The starting design was an 87-residue helical minibinder that lay against holo-[acyl-carrier-protein] synthase from unclassified Pelagibacteraceae, making most of its contact through its second helix. All structures and outcomes described here are predictions from a structural model, plausible but never verified by measurement.

Target sequence: MIIGHGIDLLEIKRVSDIYQKFNDTFVYKYFALDKIDKITPKILSNNFAIKEAFSKSLGLGFRAPCFPKDISVQRDKMGKPEIFPKNELNEYMKEKFGNFLIHVSLSDTKKYSIASVIIEKT

Starting binder sequence: QKDIKSSSKKVAELSGEYDGLAEKVIKKLKKIPKKIKKLEKKGDKESKKEIERLEGLMSFLFAYLIQAAKSGNLEKEIQILKDFLNQ

In silico complex, binder last:
């Protein structure tokens, strides 16, 4: 059963412009970017698009308990993005949905990132 | 052609006003990390609630600043920033 679906489209240049104003250790930690070796405008934009699409799929946006720092984005062995909710966000989802699967799709061009997230109950 | 030039001038003026307001918002956002650090040291229930509120505000405003150009209506976006700065 599909619990939710979210999609997000971001302009990479806009993300880059804002990133330059906040390029410090706090922003990296707050957006759970400290595990990414090299941050580029495209990588940051893709990461943020995935997190926004996920937050929309829950119907919450970036409101408690769904904060960017608790949305871990990792790559599987094939390079496919995966979301691992952490901390209070993980507890919220387990309590509300029980067992679930999070499906992530990502595409980008020179100018844009687009992410889609589907959450299904299993 | 003149309509295009007039519209370009208006867009440039609104873009400048938006950027100025966005800088003020960013300045306020940069103060939040220090505030959270102080509240974390207190560790009581009231401080934890305030941390949650500040994290939500920071996340919303950061996401908003990234997404703002999507609306295509700079006058609306300017008003949103003004409303935030008056809180």
């Amino acid at each position: 059963m599909i619990i939710g679906h979210g999609i997000d489209l971001l302009e990479i240049k806009r993300v880059s412009d804002i990133y330059q104003k906040f390029n410090d250790t706090f922003v990296y930690k707050y957006f759970a970017l400290d595990k990414i070796d090299k941050i580029t405008p495209k990588i940051l934009s893709n990461n943020f698009a995935i997190k926004e699409a996920f937050s929309k799929s829950l119907g919450l946006g970036f409101r408690a308990p769904c904060f960017p720092k608790d949305i871990s984005v990792q790559r599987d062995k094939m390079g496919k993005p995966e979301i691992f909710p952490k901390n209070e966000l993980n507890e919220y989802m387990k309590e509300k949905f029980g067992n679930f699967l999070i499906h992530v799709s990502l595409s980008d061009t020179k100018k844009y990132s687009i992410a889609s997230v589907i959450i299904e109950k299993t | 052609q003149k309509d295009i030039k007039s519209s370009s001038k208006k867009v440039a003026e609104l873009s400048g006003e938006y950027d100025g307001l966005a800088e003020k918002v960013i300045k306020k956002l940069k103060k939040i990390p220090k505030k959270i650090k102080k509240l974390e040291k207190k560790g009581d229930k009231e401080s934890k609630k305030e941390i949650e509120r500040l994290e939500g505000l920071m996340s919303f405003l950061f996401a908003y600043l990234i997404q703002a150009a999507k609306s295509g209506n700079l006058e609306k976006e300017i008003q949103i920033l003004k409303d935030f700065l008056n809180q």

On the binder's helix 2, Phe62, Ala63, Leu65 and Ile66 covered a hydrophobic patch formed by target Ile18, Phe22, Phe31, Phe48 and Phe62 (both chains have a Phe62). Further along, binder Gln67 hydrogen-bonded to target Glu52, and binder Lys70 formed a salt bridge with target Asp8. Helix 1 leaned on target Lys21, Phe22 and Phe26. Edits always refer to the binder, and each step was applied to the working design, meaning the best one up to that point.

Step 1 introduced E52L/F62Y/A63G, and predicted affinity fell. The variant could not be placed reliably on the target, so its contacts were unknown. Tyrosine may have brought an unwelcome hydroxyl into the hydrophobic patch, while glycine removed a methyl group that had met target Phe48 and Phe62. The starting design was retained.

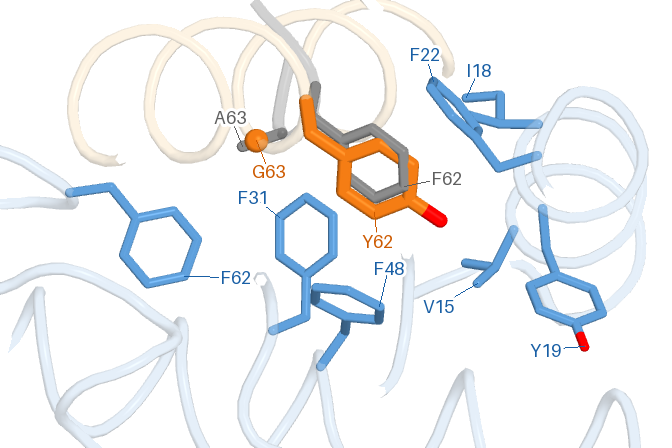
F62Y and A63G near target Ile18, Phe31, Phe48 and Phe62, with old side chains in gray, new ones in orange and target residues in blue. Dashes in these pictures mark polar contacts in a single prediction; the text follows the consensus of the predictions, so the two can differ.

Step 2, S59G/Q67H/A69S, was computed to be favorable. Binder His67 kept the hydrogen bond to target Glu52, added one to target Asp8 and rested against target Leu10. Binder Gly59 gave up serine's hydrogen bond to target Tyr30, and position 69 had no lasting contact before or after. Histidine's fit between the acidic groups was a plausible source of the gain, though it was not tested alone. All three edits entered the working design.

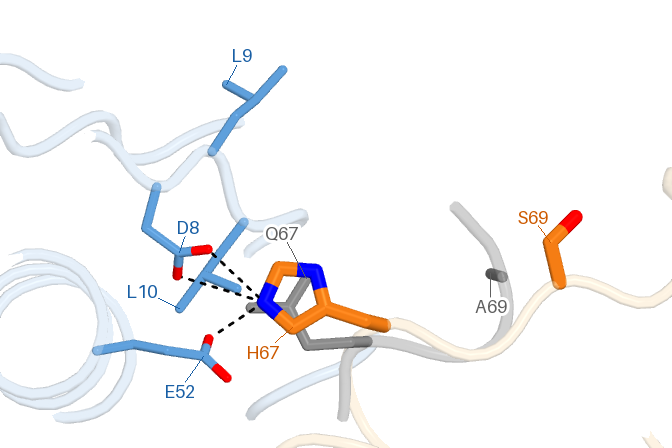
Q67H and A69S, shown with target Asp8, Leu9, Leu10 and Glu52.

With G56N/F62T in step 3, predicted affinity was lower. Binder Phe62 had reached target Ile18, Tyr19, Phe22, Phe31 and Phe48, whereas the small, polar threonine reached only Phe31. That loss probably outweighed the closer contact of binder Asn56 with target Phe67. Neither edit was kept.

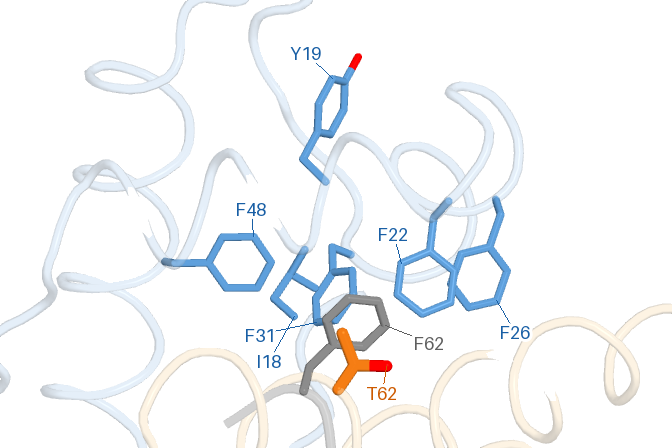
F62T among target Ile18, Tyr19, Phe22, Phe31 and Phe48.

Step 4 combined F60V/L65E/I66E and underperformed in silico by a wide margin. No dependable binding geometry emerged. Binder Leu65 had lain against target Ile18, and binder Ile66 against target Leu10, Val15, Ile18 and Phe48. Burying carboxylates there would strip them of water with little in return, a likely reason this variant was dropped.

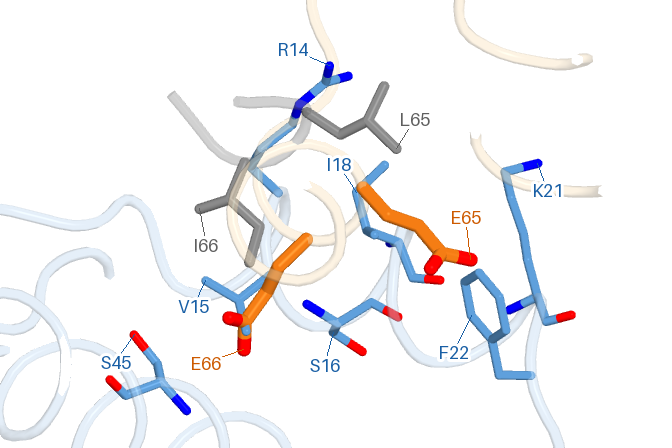
L65E and I66E laid onto the earlier design's pose, near target Arg14, Val15, Ile18 and Phe22.

After E52N/A63V in step 5, predicted affinity was essentially unchanged. Binder Val63 kept alanine's contacts with target Phe48 and Phe62 and also reached target Glu52, while binder Asn52 sat more loosely against target Phe67 than glutamate had. A small gain and a small loss may have cancelled, and the working design stayed as it was.

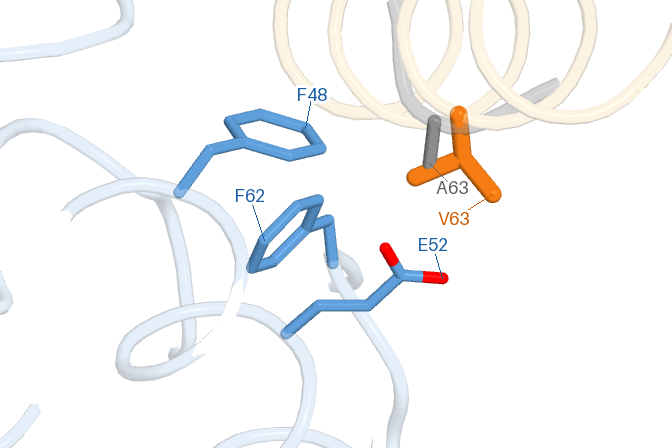
A63V beside target Phe48, Glu52 and Phe62.

Step 6, L29Q/L65R, was computed to be unfavorable. On helix 1, Gln29 lost leucine's contact with target Phe22. Binder Arg65 met that ring, but gave up target Ile18 and a backbone hydrogen bond to target Arg14, and brought its positive charge close to target Lys21. The binder shifted, perhaps through both repulsion and lost hydrophobic contact. The edits were discarded.

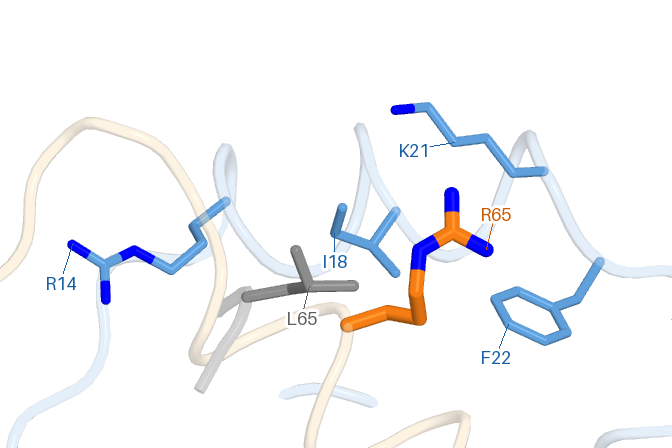
L65R with target Arg14, Ile18, Lys21 and Phe22.

Step 7 tried P33K/E40N/F62W, and predicted affinity fell steeply. The complex was too uncertain to interpret. Tryptophan may have been too large for the space around binder Phe62, but replacing binder Pro33, which had touched target Phe26, could also have mattered. Nothing was carried forward.

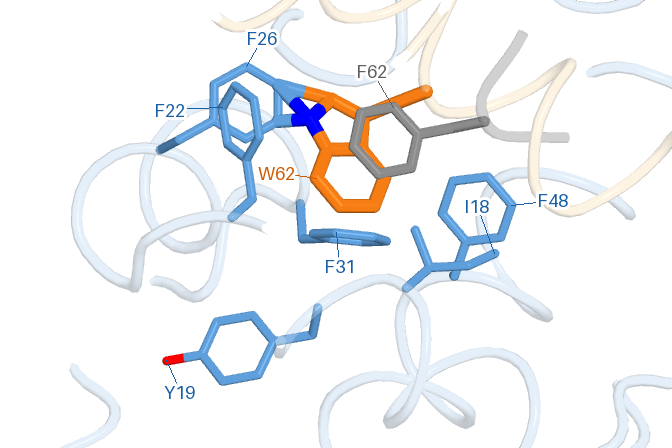
F62W amid target Ile18, Phe22, Phe26, Phe31 and Phe48.

The E52S/E55A/G59A variant of step 8 underperformed in silico. Shortening the two glutamates on helix 2 removed their contacts with target Phe67 and, for position 55, Lys69. The new alanines touched target Tyr30 and Pro68, which apparently did not compensate, and the variant was set aside.

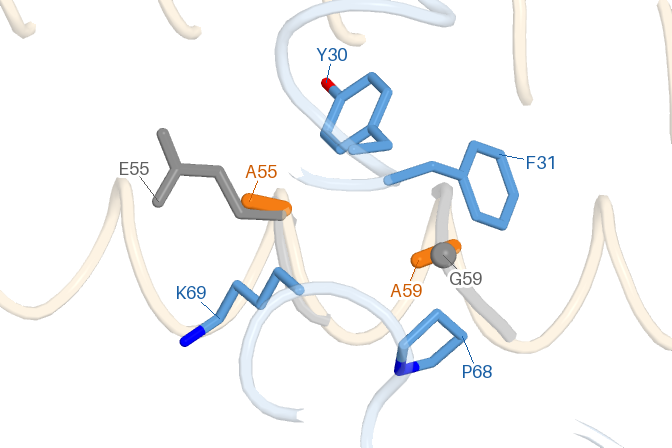
E55A and G59A near target Tyr30, Pro68 and Lys69, with the old binder laid onto the new pose.

Step 9 introduced F60M/E77M, and predicted affinity rose. Binder Phe60 had only grazed target Phe62, whereas methionine settled against target loop residues Phe62, Phe67 and Pro68, perhaps because a flexible chain could follow that surface better than a rigid ring. Met77, on helix 3, made no persistent contact, although a contribution could not be excluded. The binder also moved: its Leu29 left target Phe22, its Ala22 met target Lys21 and Phe22, and its Asp19 formed a salt bridge with that lysine. Both edits were kept.

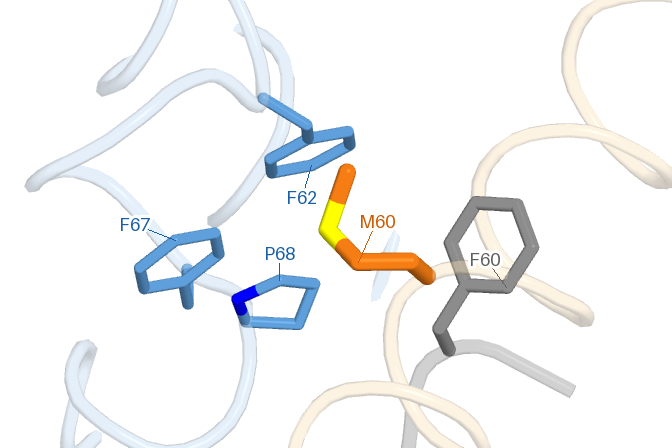
F60M with target Phe62, Phe67 and Pro68, the old binder laid onto the new pose.

With I26V/I66L/L81M in step 10, predicted affinity was much lower. The contacts did not explain this: binder positions 26 and 81 still touched target Phe22, and binder Leu66 kept isoleucine's partners while adding target Arg14 and Val15. Touching more residues need not mean fitting better. The working design was unchanged.

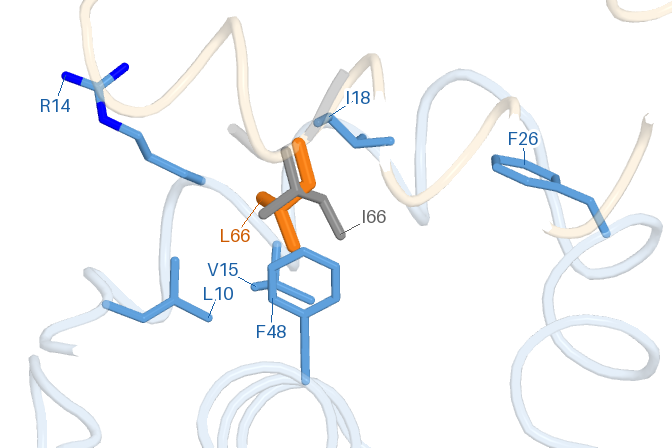
I66L among target Leu10, Arg14, Val15, Ile18 and Phe48.

Step 11, E55Y/I66T/K70R, was computed to be unfavorable. Binder Tyr55 gained broad contact around target Tyr30, but Thr66 put a hydroxyl into the hydrophobic patch. Binder Arg70 lost lysine's salt bridges to target Asp8 and Glu52 and sat near the positive target Arg14. These costs, along with a shift that undid helix 1's new contacts, probably exceeded any gain. The edits were rejected.

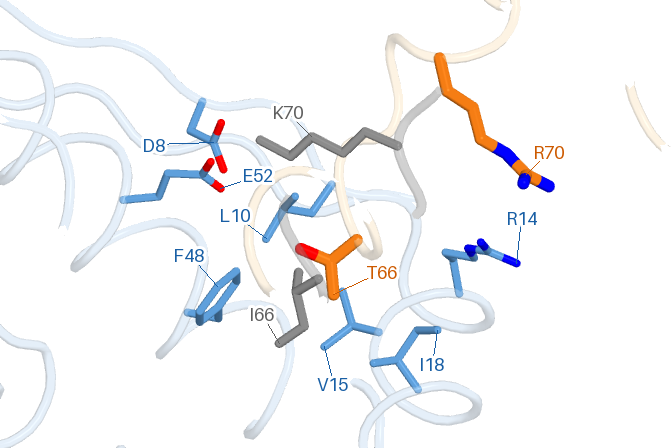
I66T and K70R near target Asp8, Arg14, Ile18, Phe48 and Glu52.

Step 12 repeated G56N/F62T on the newer working design, and predicted affinity fell sharply. Binder Asn56 hydrogen-bonded to target Lys69, but binder position 62 traded target Phe22 and Phe26 for Phe31, and the salt bridge from binder Asp19 disappeared. Loss of the aromatic ring again seemed the likelier cause, and the pair was dropped.

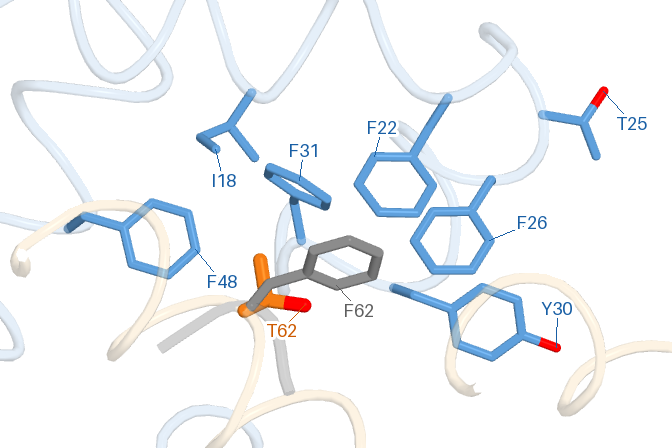
F62T with target Phe22, Phe26, Tyr30 and Phe31.

In step 13, P33D/F62T greatly underperformed in silico. The model found no convincing arrangement for the complex. Binder Pro33 had no stable target contact by then, so suspicion fell mainly on Thr62, though aspartate could have affected helix 1 itself. Neither edit was retained.

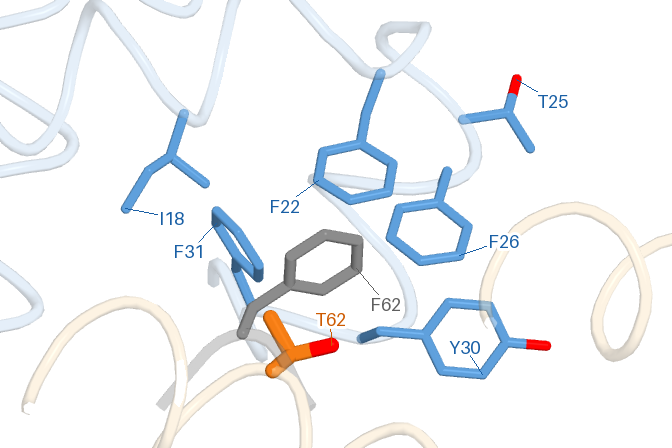
F62T near target Ile18, Phe22, Thr25 and Phe26.

With G56N/A63V/I80V in step 14, predicted affinity was higher. Binder Ala63 had touched only target Phe62, and the larger valine also reached target Phe31 and Phe48. Binder Asn56 met target Phe67, binder Glu52 gained a salt bridge to target Lys69, and Val80 on helix 3 stayed out of steady contact. Valine plausibly filled spare hydrophobic space, although step 5 suggested that any benefit depended on context. All three edits were adopted, and Asn56's presence here further implicated Thr62 in steps 3 and 12.

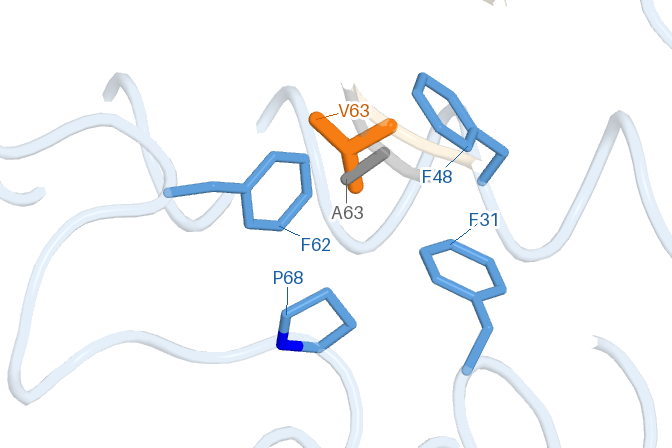
A63V among target Phe31, Phe48, Phe62 and Pro68.

Step 15 made I66V/M77Y, and predicted affinity fell. One carbon smaller than isoleucine, binder Val66 lost target Phe48 while picking up Leu10. Binder Tyr77 lost the contact that methionine had by then made with target Ile18, and the binder shifted. Either loss could have contributed, so the cause remained open, and the variant was discarded.

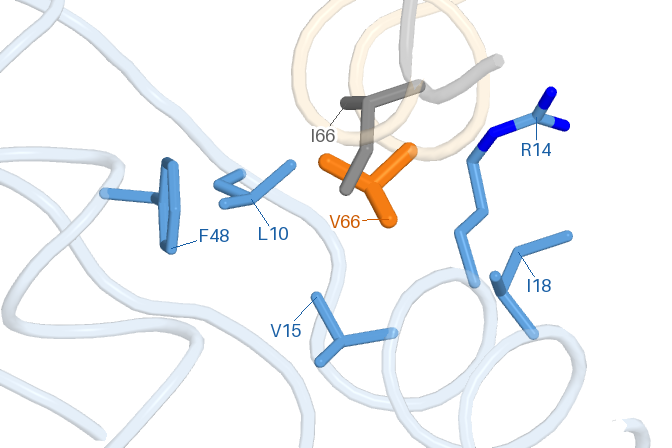
I66V beside target Leu10, Val15, Ile18 and Phe48.

Step 16, N56M/F62M, was computed to be strongly unfavorable. Binder Phe62 had been seated among target Ile18, Val27, Phe31, Leu44 and Phe48. Methionine kept only Phe31 of these, turning toward target Tyr19 and Phe22 as the binder moved, while binder Met56 added target Tyr30. Hydrophobicity alone thus seemed insufficient at position 62. The working design stood.

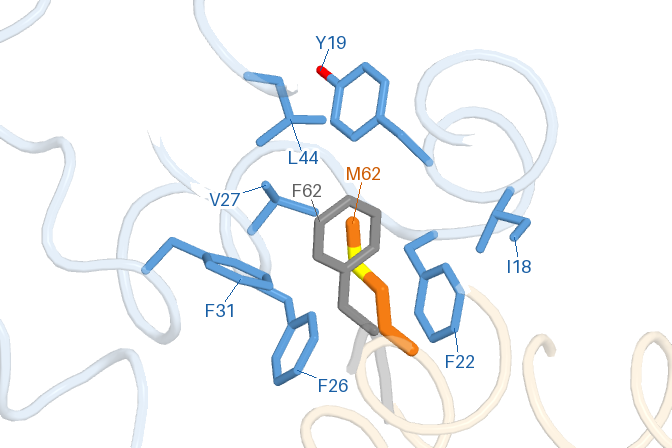
F62M with target Ile18, Tyr19, Phe22, Val27, Phe31 and Leu44.

For G59I/F62T in step 17, predicted affinity was far lower. The variant had no trustworthy placement. Besides removing the ring, it put a bulky branched side chain where binder Gly59 had skimmed target Tyr30, Phe31 and Pro68, possibly crowding them. It was not kept.

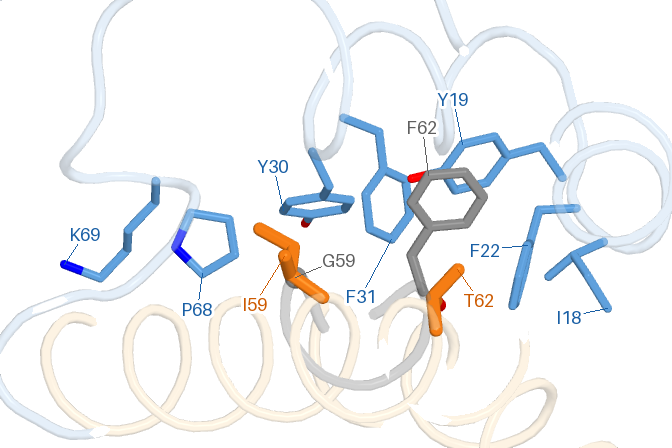
G59I and F62T near target Phe22, Tyr30, Phe31 and Pro68.

Step 18 restored two starting residues with V63A/S69A and underperformed in silico. Binder Ala63 lost target Phe31 and Phe48, whereas binder Ala69 preserved a backbone hydrogen bond to target Arg14 and added contact with it. That pattern pointed to the loss of valine as the likelier cost. Val63 and Ser69 remained in the working design.

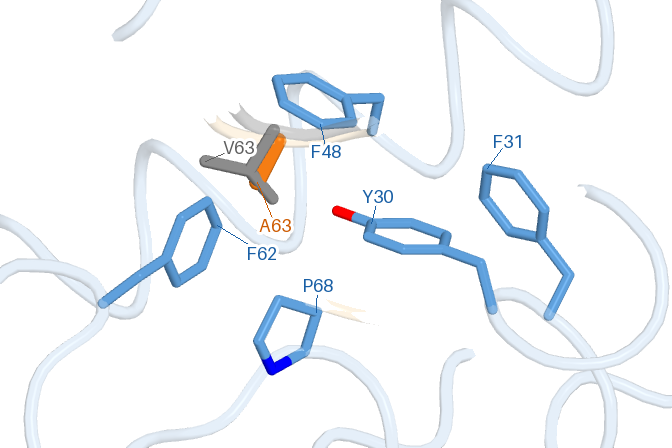
V63A beside target Phe31, Phe48 and Phe62.

In step 19, E52D/E55Q outperformed the working design in silico. The shorter binder Asp52 kept the salt bridge to target Lys69 without glutamate's close approach to target Asp70, and the neutral binder Gln55 still lay against target Tyr30 and Lys69. Reduced repulsion between acidic groups was a reasonable explanation, though the edits were not separated. Both were kept.

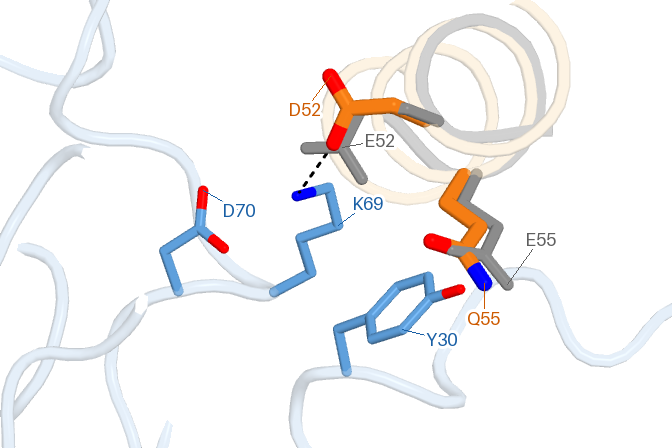
E52D and E55Q with target Tyr30, Lys69 and Asp70.

The best design overall was the product of step 19. It carried E52D/E55Q/G56N/S59G/F60M/A63V/Q67H/A69S/E77M/I80V, and its predicted affinity was far higher than that of the start, with a confidently modelled interface.

Final binder sequence: QKDIKSSSKKVAELSGEYDGLAEKVIKKLKKIPKKIKKLEKKGDKESKKEIDRLQNLMGMLFVYLIHASKSGNLEKMIQVLKDFLNQ

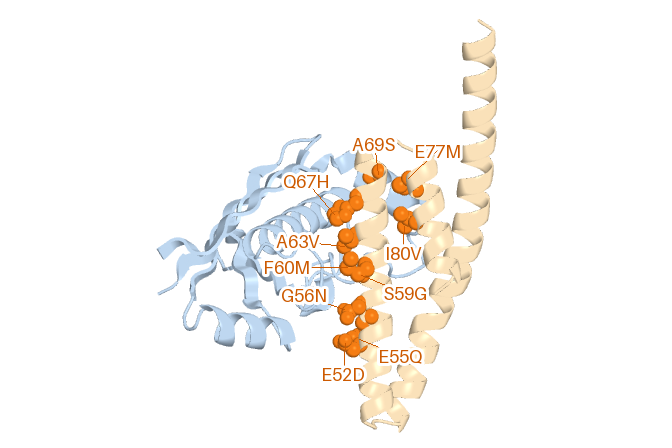
The whole final complex, with the target in pale blue, the binder in pale orange and side chains that differ from the start as orange spheres.

Against this target, the predictions favored a helix with a closely fitted hydrophobic center. Binder Phe62 sat among target Ile18, Val27, Tyr28, Phe31 and Phe48, and binder Ile66 against target Val15, Ile18 and Phe48. Around them, the preferred binder residues were a compact valine at 63, leucine at 65 and a flexible methionine at 60 for the target's loop, with little bulk at 59. Helix 1 supported this center by covering target Phe22 and pairing its Asp19 with target Lys21.

At the edges, the predictions favored matched polar groups: binder His67 and Lys70 facing target Glu52 and Asp8, and a short acid at binder position 52, with neutral amides at 55 and 56, near target Lys69. They disfavored charge at binder positions 65 and 66, and every variant that replaced binder Phe62 or Ile66, even with a similar residue. Those replacements always came with other edits, but the consistent pattern made these the two side chains most worth preserving.